# Refining an antibody Fv against an integron gene cassette protein

The target was a bacterial integron gene cassette protein, and the binder was an antibody Fv, numbered sequentially along VH and VL. All structures and binding effects here were computed, not measured, and may be mistaken.

Target: MSKAANELNPEEIAHLLFNILSLAVDRKNTALERMPVARPVVAEGRKRPRKAELLYITKQTDSPGQFKIDIDWPTERLAIKNHYLVRSVVYLDGSGIELKLGASLEPQRFAFADHQLVLQAAQKAIATYQ

Starting design: VH: EVQLVESGAEVKKPGASVKVSCKASGYTSTFSSSTWVRQAPGQGLEWMGWIFFNSGSTNYAQRLQGRVTMTTDTSTSTAYMELRSLRSDDTAVYYCARNDLLLLLQESSYKQPWGQGTLVTVSS VL: DIQMTQSPSSLSASVGDRVTITCRASQSVSKYLNWYQQKPGKAPKLLISAASRLASGVPSRFSGSGSGTDFTLTISSLQPDDFATYYCQQRNLSPYTFGQGTKLEIK

Here is the predicted structure of the unmutated complex.
Amino acid sequence: MSKAANELNPEEIAHLLFNILSLAVDRKNTALERMPVARPVVAEGRKRPRKAELLYITKQTDSPGQFKIDIDWPTERLAIKNHYLVRSVVYLDGSGIELKLGASLEPQRFAFADHQLVLQAAQKAIATYQ
Amino acid sequence: EVQLVESGAEVKKPGASVKVSCKASGYTSTFSSSTWVRQAPGQGLEWMGWIFFNSGSTNYAQRLQGRVTMTTDTSTSTAYMELRSLRSDDTAVYYCARNDLLLLLQESSYKQPWGQGTLVTVSS
Amino acid sequence: DIQMTQSPSSLSASVGDRVTITCRASQSVSKYLNWYQQKPGKAPKLLISAASRLASGVPSRFSGSGSGTDFTLTISSLQPDDFATYYCQQRNLSPYTFGQGTKLEIK
Repeated sequence: MSKAANELNPEEIAHLLFNILSLAVDRKNTALERMPVARPVVAEGRKRPRKAELLYITKQTDSPGQFKIDIDWPTERLAIKNHYLVRSVVYLDGSGIELKLGASLEPQRFAFADHQLVLQAAQKAIATYQ
Repeated sequence: EVQLVESGAEVKKPGASVKVSCKASGYTSTFSSSTWVRQAPGQGLEWMGWIFFNSGSTNYAQRLQGRVTMTTDTSTSTAYMELRSLRSDDTAVYYCARNDLLLLLQESSYKQPWGQGTLVTVSS
Repeated sequence: DIQMTQSPSSLSASVGDRVTITCRASQSVSKYLNWYQQKPGKAPKLLISAASRLASGVPSRFSGSGSGTDFTLTISSLQPDDFATYYCQQRNLSPYTFGQGTKLEIK
């Protein structure tokens, strides 16, 4: 498994990461649509649970030499741009992959040979989101 | 074994467009990319660009930017390359090749499929 | 764009000879270098990926070496089926440029 990873170039690794994480987000959103949402505010006249906020994934290739993968959810209550559950940056010069879990955490750097660790960490964050 | 079948030869006038198709048989995968390479008569190989099936993301050679469009149809495992505003120096055989990213990670040796080539002749 | 320069441009050799073709990149391409064989009227065939990894069905007389800017394709004992044109291609940074080719002919 690890020796075959040397076949993929940085752009191929970026698209592999994006494709696999897109499938994980789709599976998670399907499960979220079936979940009971946070308990409704208990007051007379208030009757409906709210739907869970769904995740979405975007790619940004406009930065020279970088392929950015963001997984976030929109939130209207905070009026804050982009709440990142996951941000991954693939450096297309072959220097590595950065992974940031949660908006307040420092990025962690990985070599391309370790892209499976990036996938594992990102998939865990997706799976535990509620 | 994957085989790629390209559309038939075409004769075009300058200023026209051509769209070449490249259909895979044997399996379908959204974890693949399609690469387009052309070869003018008696010349070497020129990389034109590539497209990823799942995302539809493309990357084109800069000298072709603005004239080339690559698309996919995942339901038929087909890639398309359209070249517009044709010139006589666009006369070439157009090849497609495909990379399956999952097989590249898993196989100790990999055979890359190529189409047979599509001759596009641009003449006034 | 990364320029890929092959040497020699053409080569005459006999069956049984050891043949070496080189490819130089204008800047580092790490190990992301492929070698292709092409016969007249046919599509290119991948021989070597990642500088040294032999593709499926390719005879062991073919080998590749190098990293960074300087790469070599070696045929240890030339066979009649090996007379063809050979191309290198860098796959590190797009556009993924090819070398100009090396034509290998019967002496």

The starting Fv sat on a helix near the target's N-terminus and the loop leading into it. VH Phe31 lay against target Leu16, Asn19, Ile20 and Leu23, VH Trp50 and Phe52 covered the stretch from Glu11 to His15, and CDR-H3 leucines touched Leu8 and Leu16. VL contributed polar contacts: Arg53 paired with target Glu7, Arg91 paired with Glu12, and Tyr96 hydrogen-bonded to Asn9 and Glu11. This design was the first running best.

## Step 1: VH F31L + N99P + L102V + VL Y96I

As a result of these changes, predicted affinity fell sharply. The variant could not be placed reliably, so its contacts were unknown. It had given up the VH Phe31 ring, the VH Asn99 hydrogen bond to target Glu12 and the VL Tyr96 hydroxyl. Proline may also have distorted CDR-H3.

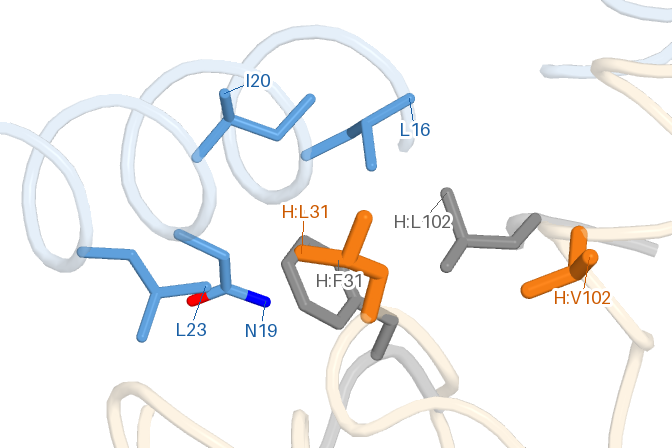
VH F31L and L102V near target Leu16, Asn19, Ile20 and Leu23, with old side chains gray, new ones orange and target residues blue. Here and below, any dashes link polar atoms that lie close in one sampled model; some don't hold up in repeat predictions, and the text doesn't count them.

## Step 2: VH F52S + N59F

With this pair present, the modelled hold loosened greatly, and no dependable pose emerged. VH Phe52 had rested on target Glu12 and His15, a surface serine was probably too small to cover. VH Asn59 had only grazed Glu11.

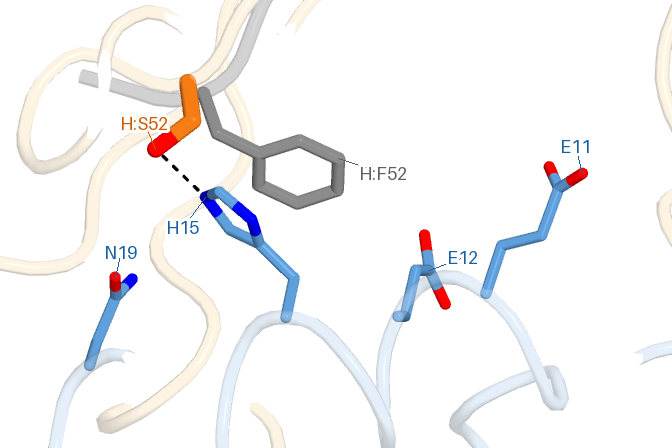
VH F52S near target Glu11, Glu12, His15 and Asn19.

## Step 3: VH W50R + F52N

Introducing these changes lowered predicted binding steeply, again leaving the pose uncertain. Arginine might seem a natural partner for target Glu11 and Glu12, but the pair removed neighboring aromatic rings that had lain against those residues. Flexible or small polar side chains may have been poor substitutes for flat surfaces.

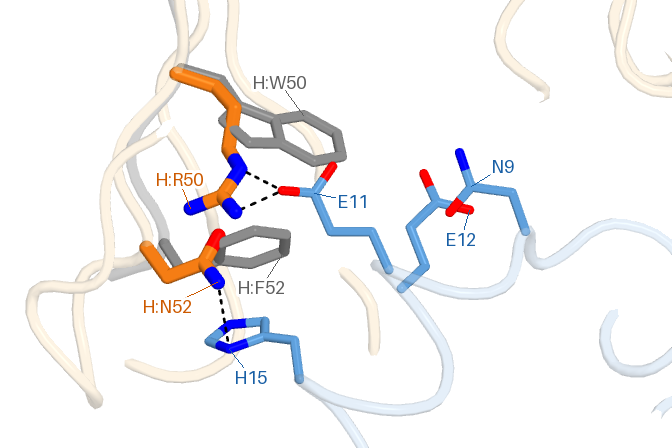
VH W50R and F52N near target Asn9, Glu11, Glu12 and His15.

## Step 4: VH F52Y + S55T + L105E + VL R91Q

These changes cost a great deal of predicted affinity, and no trustworthy pose was found. Glutamate replaced VH Leu105, which had touched the nonpolar target residues Ala4, Leu8 and Leu16, while glutamine removed the charge that VL Arg91 offered Glu12. Either could have outweighed the milder CDR-H2 changes.

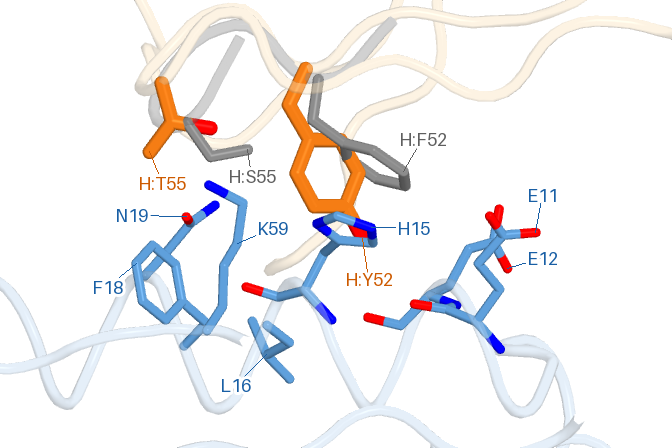
VH F52Y and S55T, overlaid on the earlier pose, near target Glu11, His15, Phe18 and Asn19.

## Step 5: VH F31M + S57Q + VL K31V + A50K

With this set in place, the computed hold was far looser. VH Phe31 had again lost its ring, and VL Lys31 had previously touched target Asn6; the other positions had been marginal. Without a credible pose, the cause remained unclear.

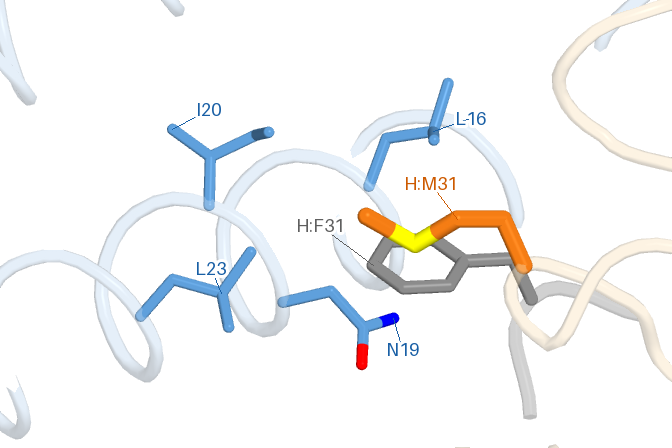
VH F31M near target Leu16, Asn19, Ile20 and Leu23.

## Step 6: VH T30R + E107A + VL N92A

Introducing these changes raised predicted binding, and the variant became the running best. VH Thr30 had only brushed target Asn19, whereas the longer arginine reached Leu23. VH Ala107 made no lasting contact, VL Ala92 skimmed Pro10, and VH Asn99 lost its bond to Glu12. Removing a negative charge may have helped against this acidic site, but no single change could be credited.

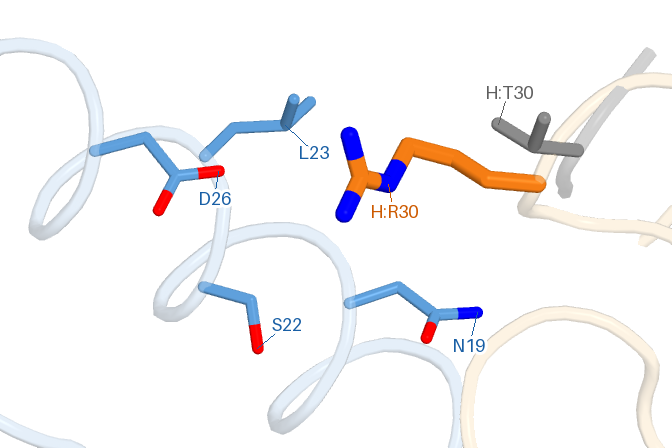
VH T30R near target Asn19, Ser22, Leu23 and Asp26.

## Step 7: VL S49E + S52D + R91Y

As a result of this trio, much predicted affinity was lost. VL Tyr91 kept the backbone bond to target Asn9 and added one to the Glu7 backbone, but could not replace arginine's salt bridge with Glu12. The VL Ser49 bond to Glu7 and the VH Trp50 bond to Glu11 also disappeared. Neither new carboxylate found a partner, and the target's glutamates may have repelled them.

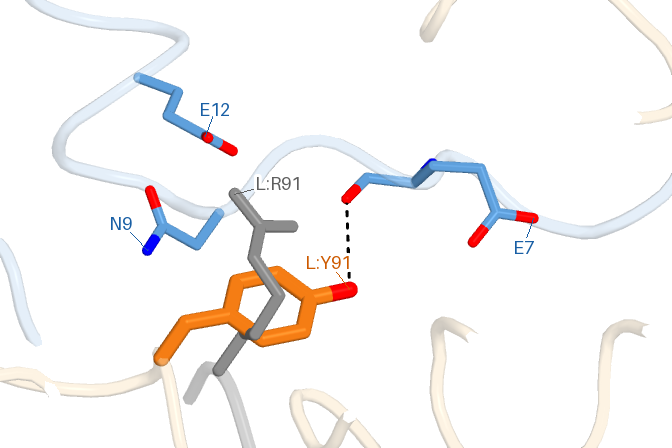
VL R91Y near target Glu7, Asn9 and Glu12.

## Step 8: VH L101Y + L105V

With both changes present, the modelled hold loosened. VH Leu101 had nestled among target Leu8, Glu12, His15 and Leu16; tyrosine retained only the leucines. The shorter VH Val105 touched Ala5 instead of Leu8 and Leu16, and VH Leu104 also left Leu8. Despite gains in CDR-H2, the original leucines appeared to fit this hydrophobic patch better.

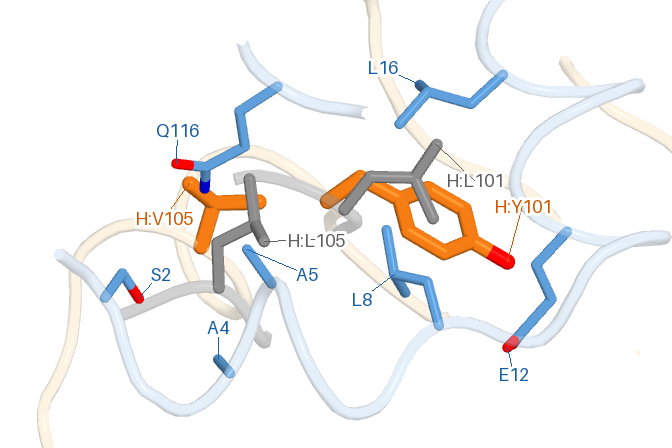
VH L101Y and L105V near target Ala5, Leu8, Glu12 and Leu16, with the old binder overlaid on the new pose.

## Step 9: VH F52Y + L104Y

Introducing these tyrosines improved predicted binding, giving a new running best. VH Tyr52 stayed on target His15 and hydrogen-bonded to Glu11. VH Tyr104 kept leucine's contact with Leu8, reached Ala4 and bonded to Glu7. Each thus combined packing with a hydroxyl suited to an acidic neighbor. VH Arg30 shifted from target Leu23 to a salt bridge with Asp26, while VH Phe31 slipped off Leu16 and Ile20. In hindsight, F52Y was probably not the problem in step 4.

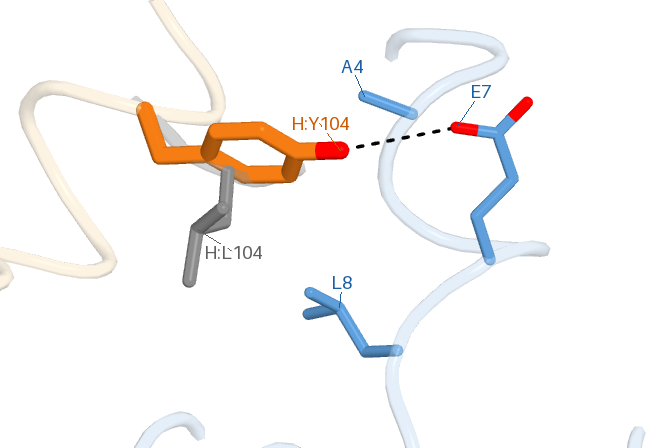
VH L104Y near target Ala4, Glu7 and Leu8, with the old binder overlaid on the new pose.

## Step 10: VH S57W + L105V + VL Y32M + Y96I

These changes reduced predicted affinity. VH Trp57 spread from target Lys59 onto His15 and Phe67 and bonded to Glu11, and VH Val105 remained well packed. However, VL Met32 lost tyrosine's bond to the Leu8 backbone, VL Ile96 lost the bonds to Asn9 and Glu11, and VL Arg53 parted from Glu7. The extra packing apparently did not make up for these polar losses.

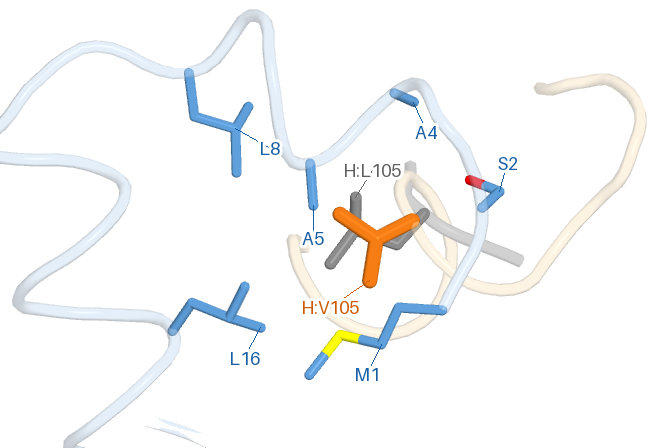
VH L105V near target Met1, Ser2, Ala5, Leu8 and Leu16.

## Step 11: VH R30T + Y52F + VL R91Y + A92N

With this combination present, the computed hold weakened greatly. Apart from R91Y, these were returns to starting residues, which removed the VH Arg30 bridge to target Asp26 and the VH Tyr52 bond to Glu11. VL Tyr91 again bonded to the target backbone, but forfeited arginine's salt bridges with Glu11 and Glu12. The echo of step 7 suggested that this charge mattered.

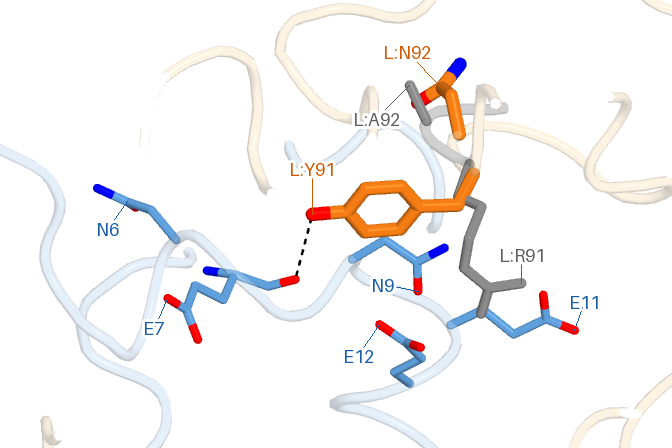
VL R91Y and A92N near target Glu7, Asn9, Glu11 and Glu12.

## Step 12: VH S57G + VL R53P

Introducing this pair lowered predicted binding. VL Pro53 touched target Ala5 but abandoned arginine's salt bridge with Glu7, and VH Gly57, having no side chain, barely reached Lys59. Both losses plausibly contributed.

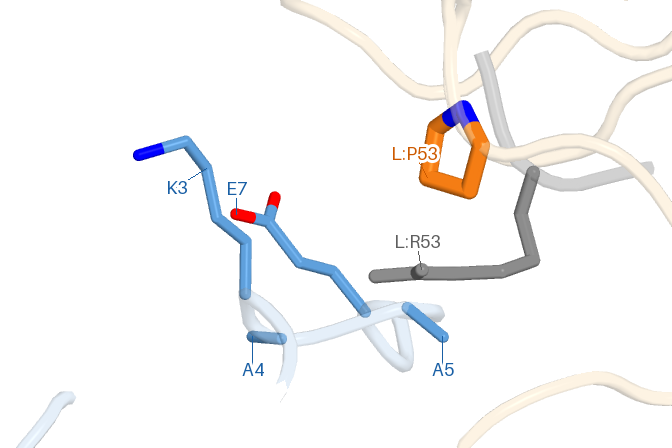
VL R53P near target Lys3, Ala4, Ala5 and Glu7.

## Step 13: VH T28I + R30T + S57M + Y104R

As a result of these changes, predicted affinity rose, and the variant became the running best. VH Met57 extended beyond target Lys59 to His15, Phe18 and Phe67, a largely aromatic surface suited to its flexible, nonpolar chain. VH Arg104 still lay on Leu8, bonded to the Glu7 backbone and added a salt bridge with Glu12. VH Phe31 regained Leu16 and Ile20. VH Ile28 made no persistent contact, and Thr30 gave up the Asp26 bridge, which therefore seemed dispensable. Met57 and Arg104 were the likeliest contributors, though neither was tested alone.

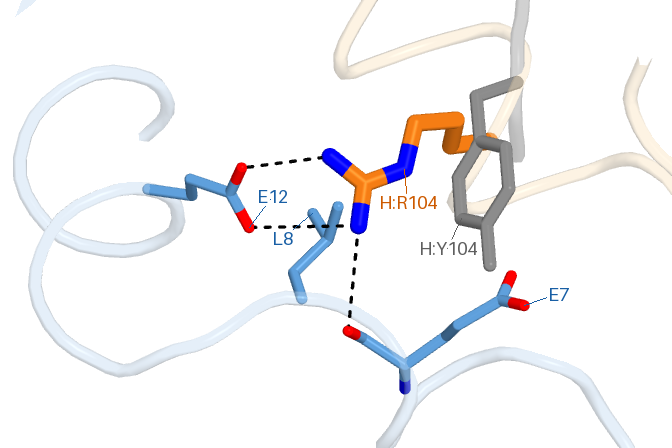
VH Y104R near target Glu7, Leu8 and Glu12, with the old binder overlaid on the new pose.

## Step 14: VL Y32F + R53N

With these changes present, the modelled hold slackened. VL Phe32 sat on target Asn9 and Pro10 just as tyrosine had, but the short, neutral VL Asn53 lost the Glu7 salt bridge, making it the likelier cause. VH Met57 also withdrew from His15 and Phe18.

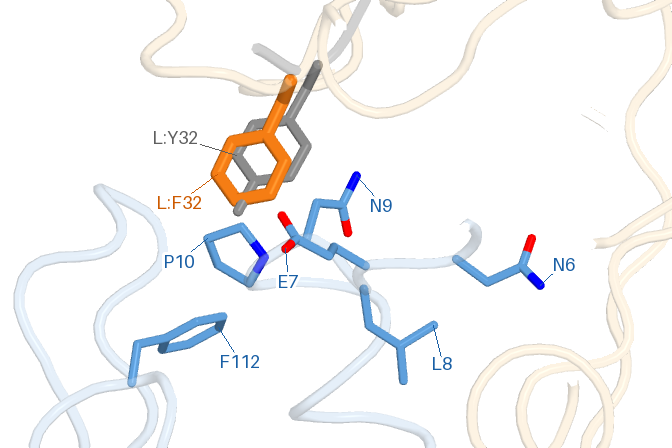
VL Y32F near target Leu8, Asn9 and Pro10.

## Step 15: VH R104G + VL R53E

Introducing these changes reduced predicted binding. VH Gly104 could neither cover target Leu8 nor reach Glu12, and VL Glu53 put a like charge where arginine had paired with Glu7. Both changes probably worsened the electrostatic match.

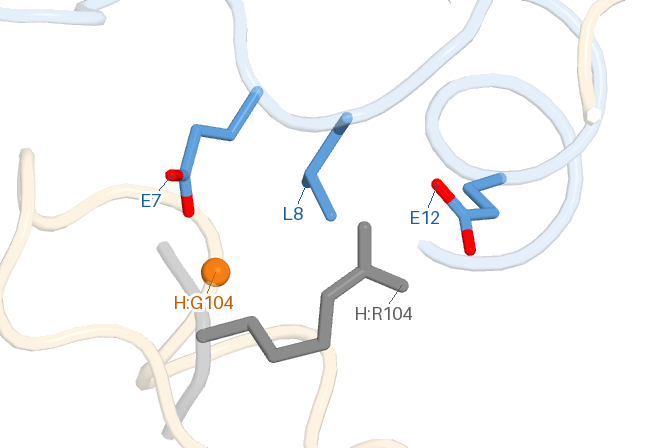
VH R104G near target Glu7, Leu8 and Glu12.

## The resulting design

The best design overall came from step 13, with a confidently modelled interface and far better predicted binding than the start. It carried VH T28I + F52Y + S57M + L104R + E107A and VL N92A.

Final design: VH: EVQLVESGAEVKKPGASVKVSCKASGYISTFSSSTWVRQAPGQGLEWMGWIYFNSGMTNYAQRLQGRVTMTTDTSTSTAYMELRSLRSDDTAVYYCARNDLLLRLQASSYKQPWGQGTLVTVSS VL: DIQMTQSPSSLSASVGDRVTITCRASQSVSKYLNWYQQKPGKAPKLLISAASRLASGVPSRFSGSGSGTDFTLTISSLQPDDFATYYCQQRALSPYTFGQGTKLEIK

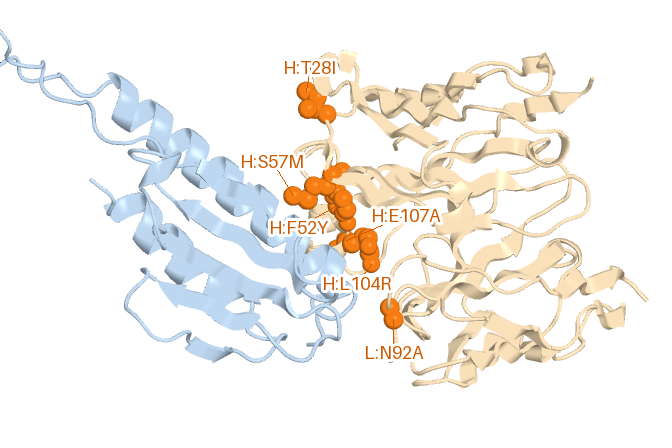
The final complex, with the target pale blue, the binder pale orange and side chains that differ from the start as orange spheres.

## What this target wants from a binder

The predictions favored positive charge facing the target's glutamates: arginine at VL 53 for Glu7, and at VL 91 and VH 104 for Glu12. Every variant replacing VL Arg91 fared far worse, and every one replacing VL Arg53 fared worse, although other changes always came along. Hydroxyls at VL Ser49, Ser94 and Tyr96 supplied hydrogen bonds to target Glu7, Asn9 and Glu11.

They also favored close nonpolar packing: VH Phe31 along target Leu16, Ile20 and Leu23, aromatic rings at VH 50 and 52 beside His15, VH Leu101 and Leu105 around Leu8, VL Tyr32 over Pro10, and VH Met57 reaching Phe18 and Phe67.

The models argued against adding acidic residues near the target's N-terminal loop, stripping the aromatic rings from CDR-H1 and CDR-H2, or trading the VL salt bridges and hydrogen bonds for bulk alone.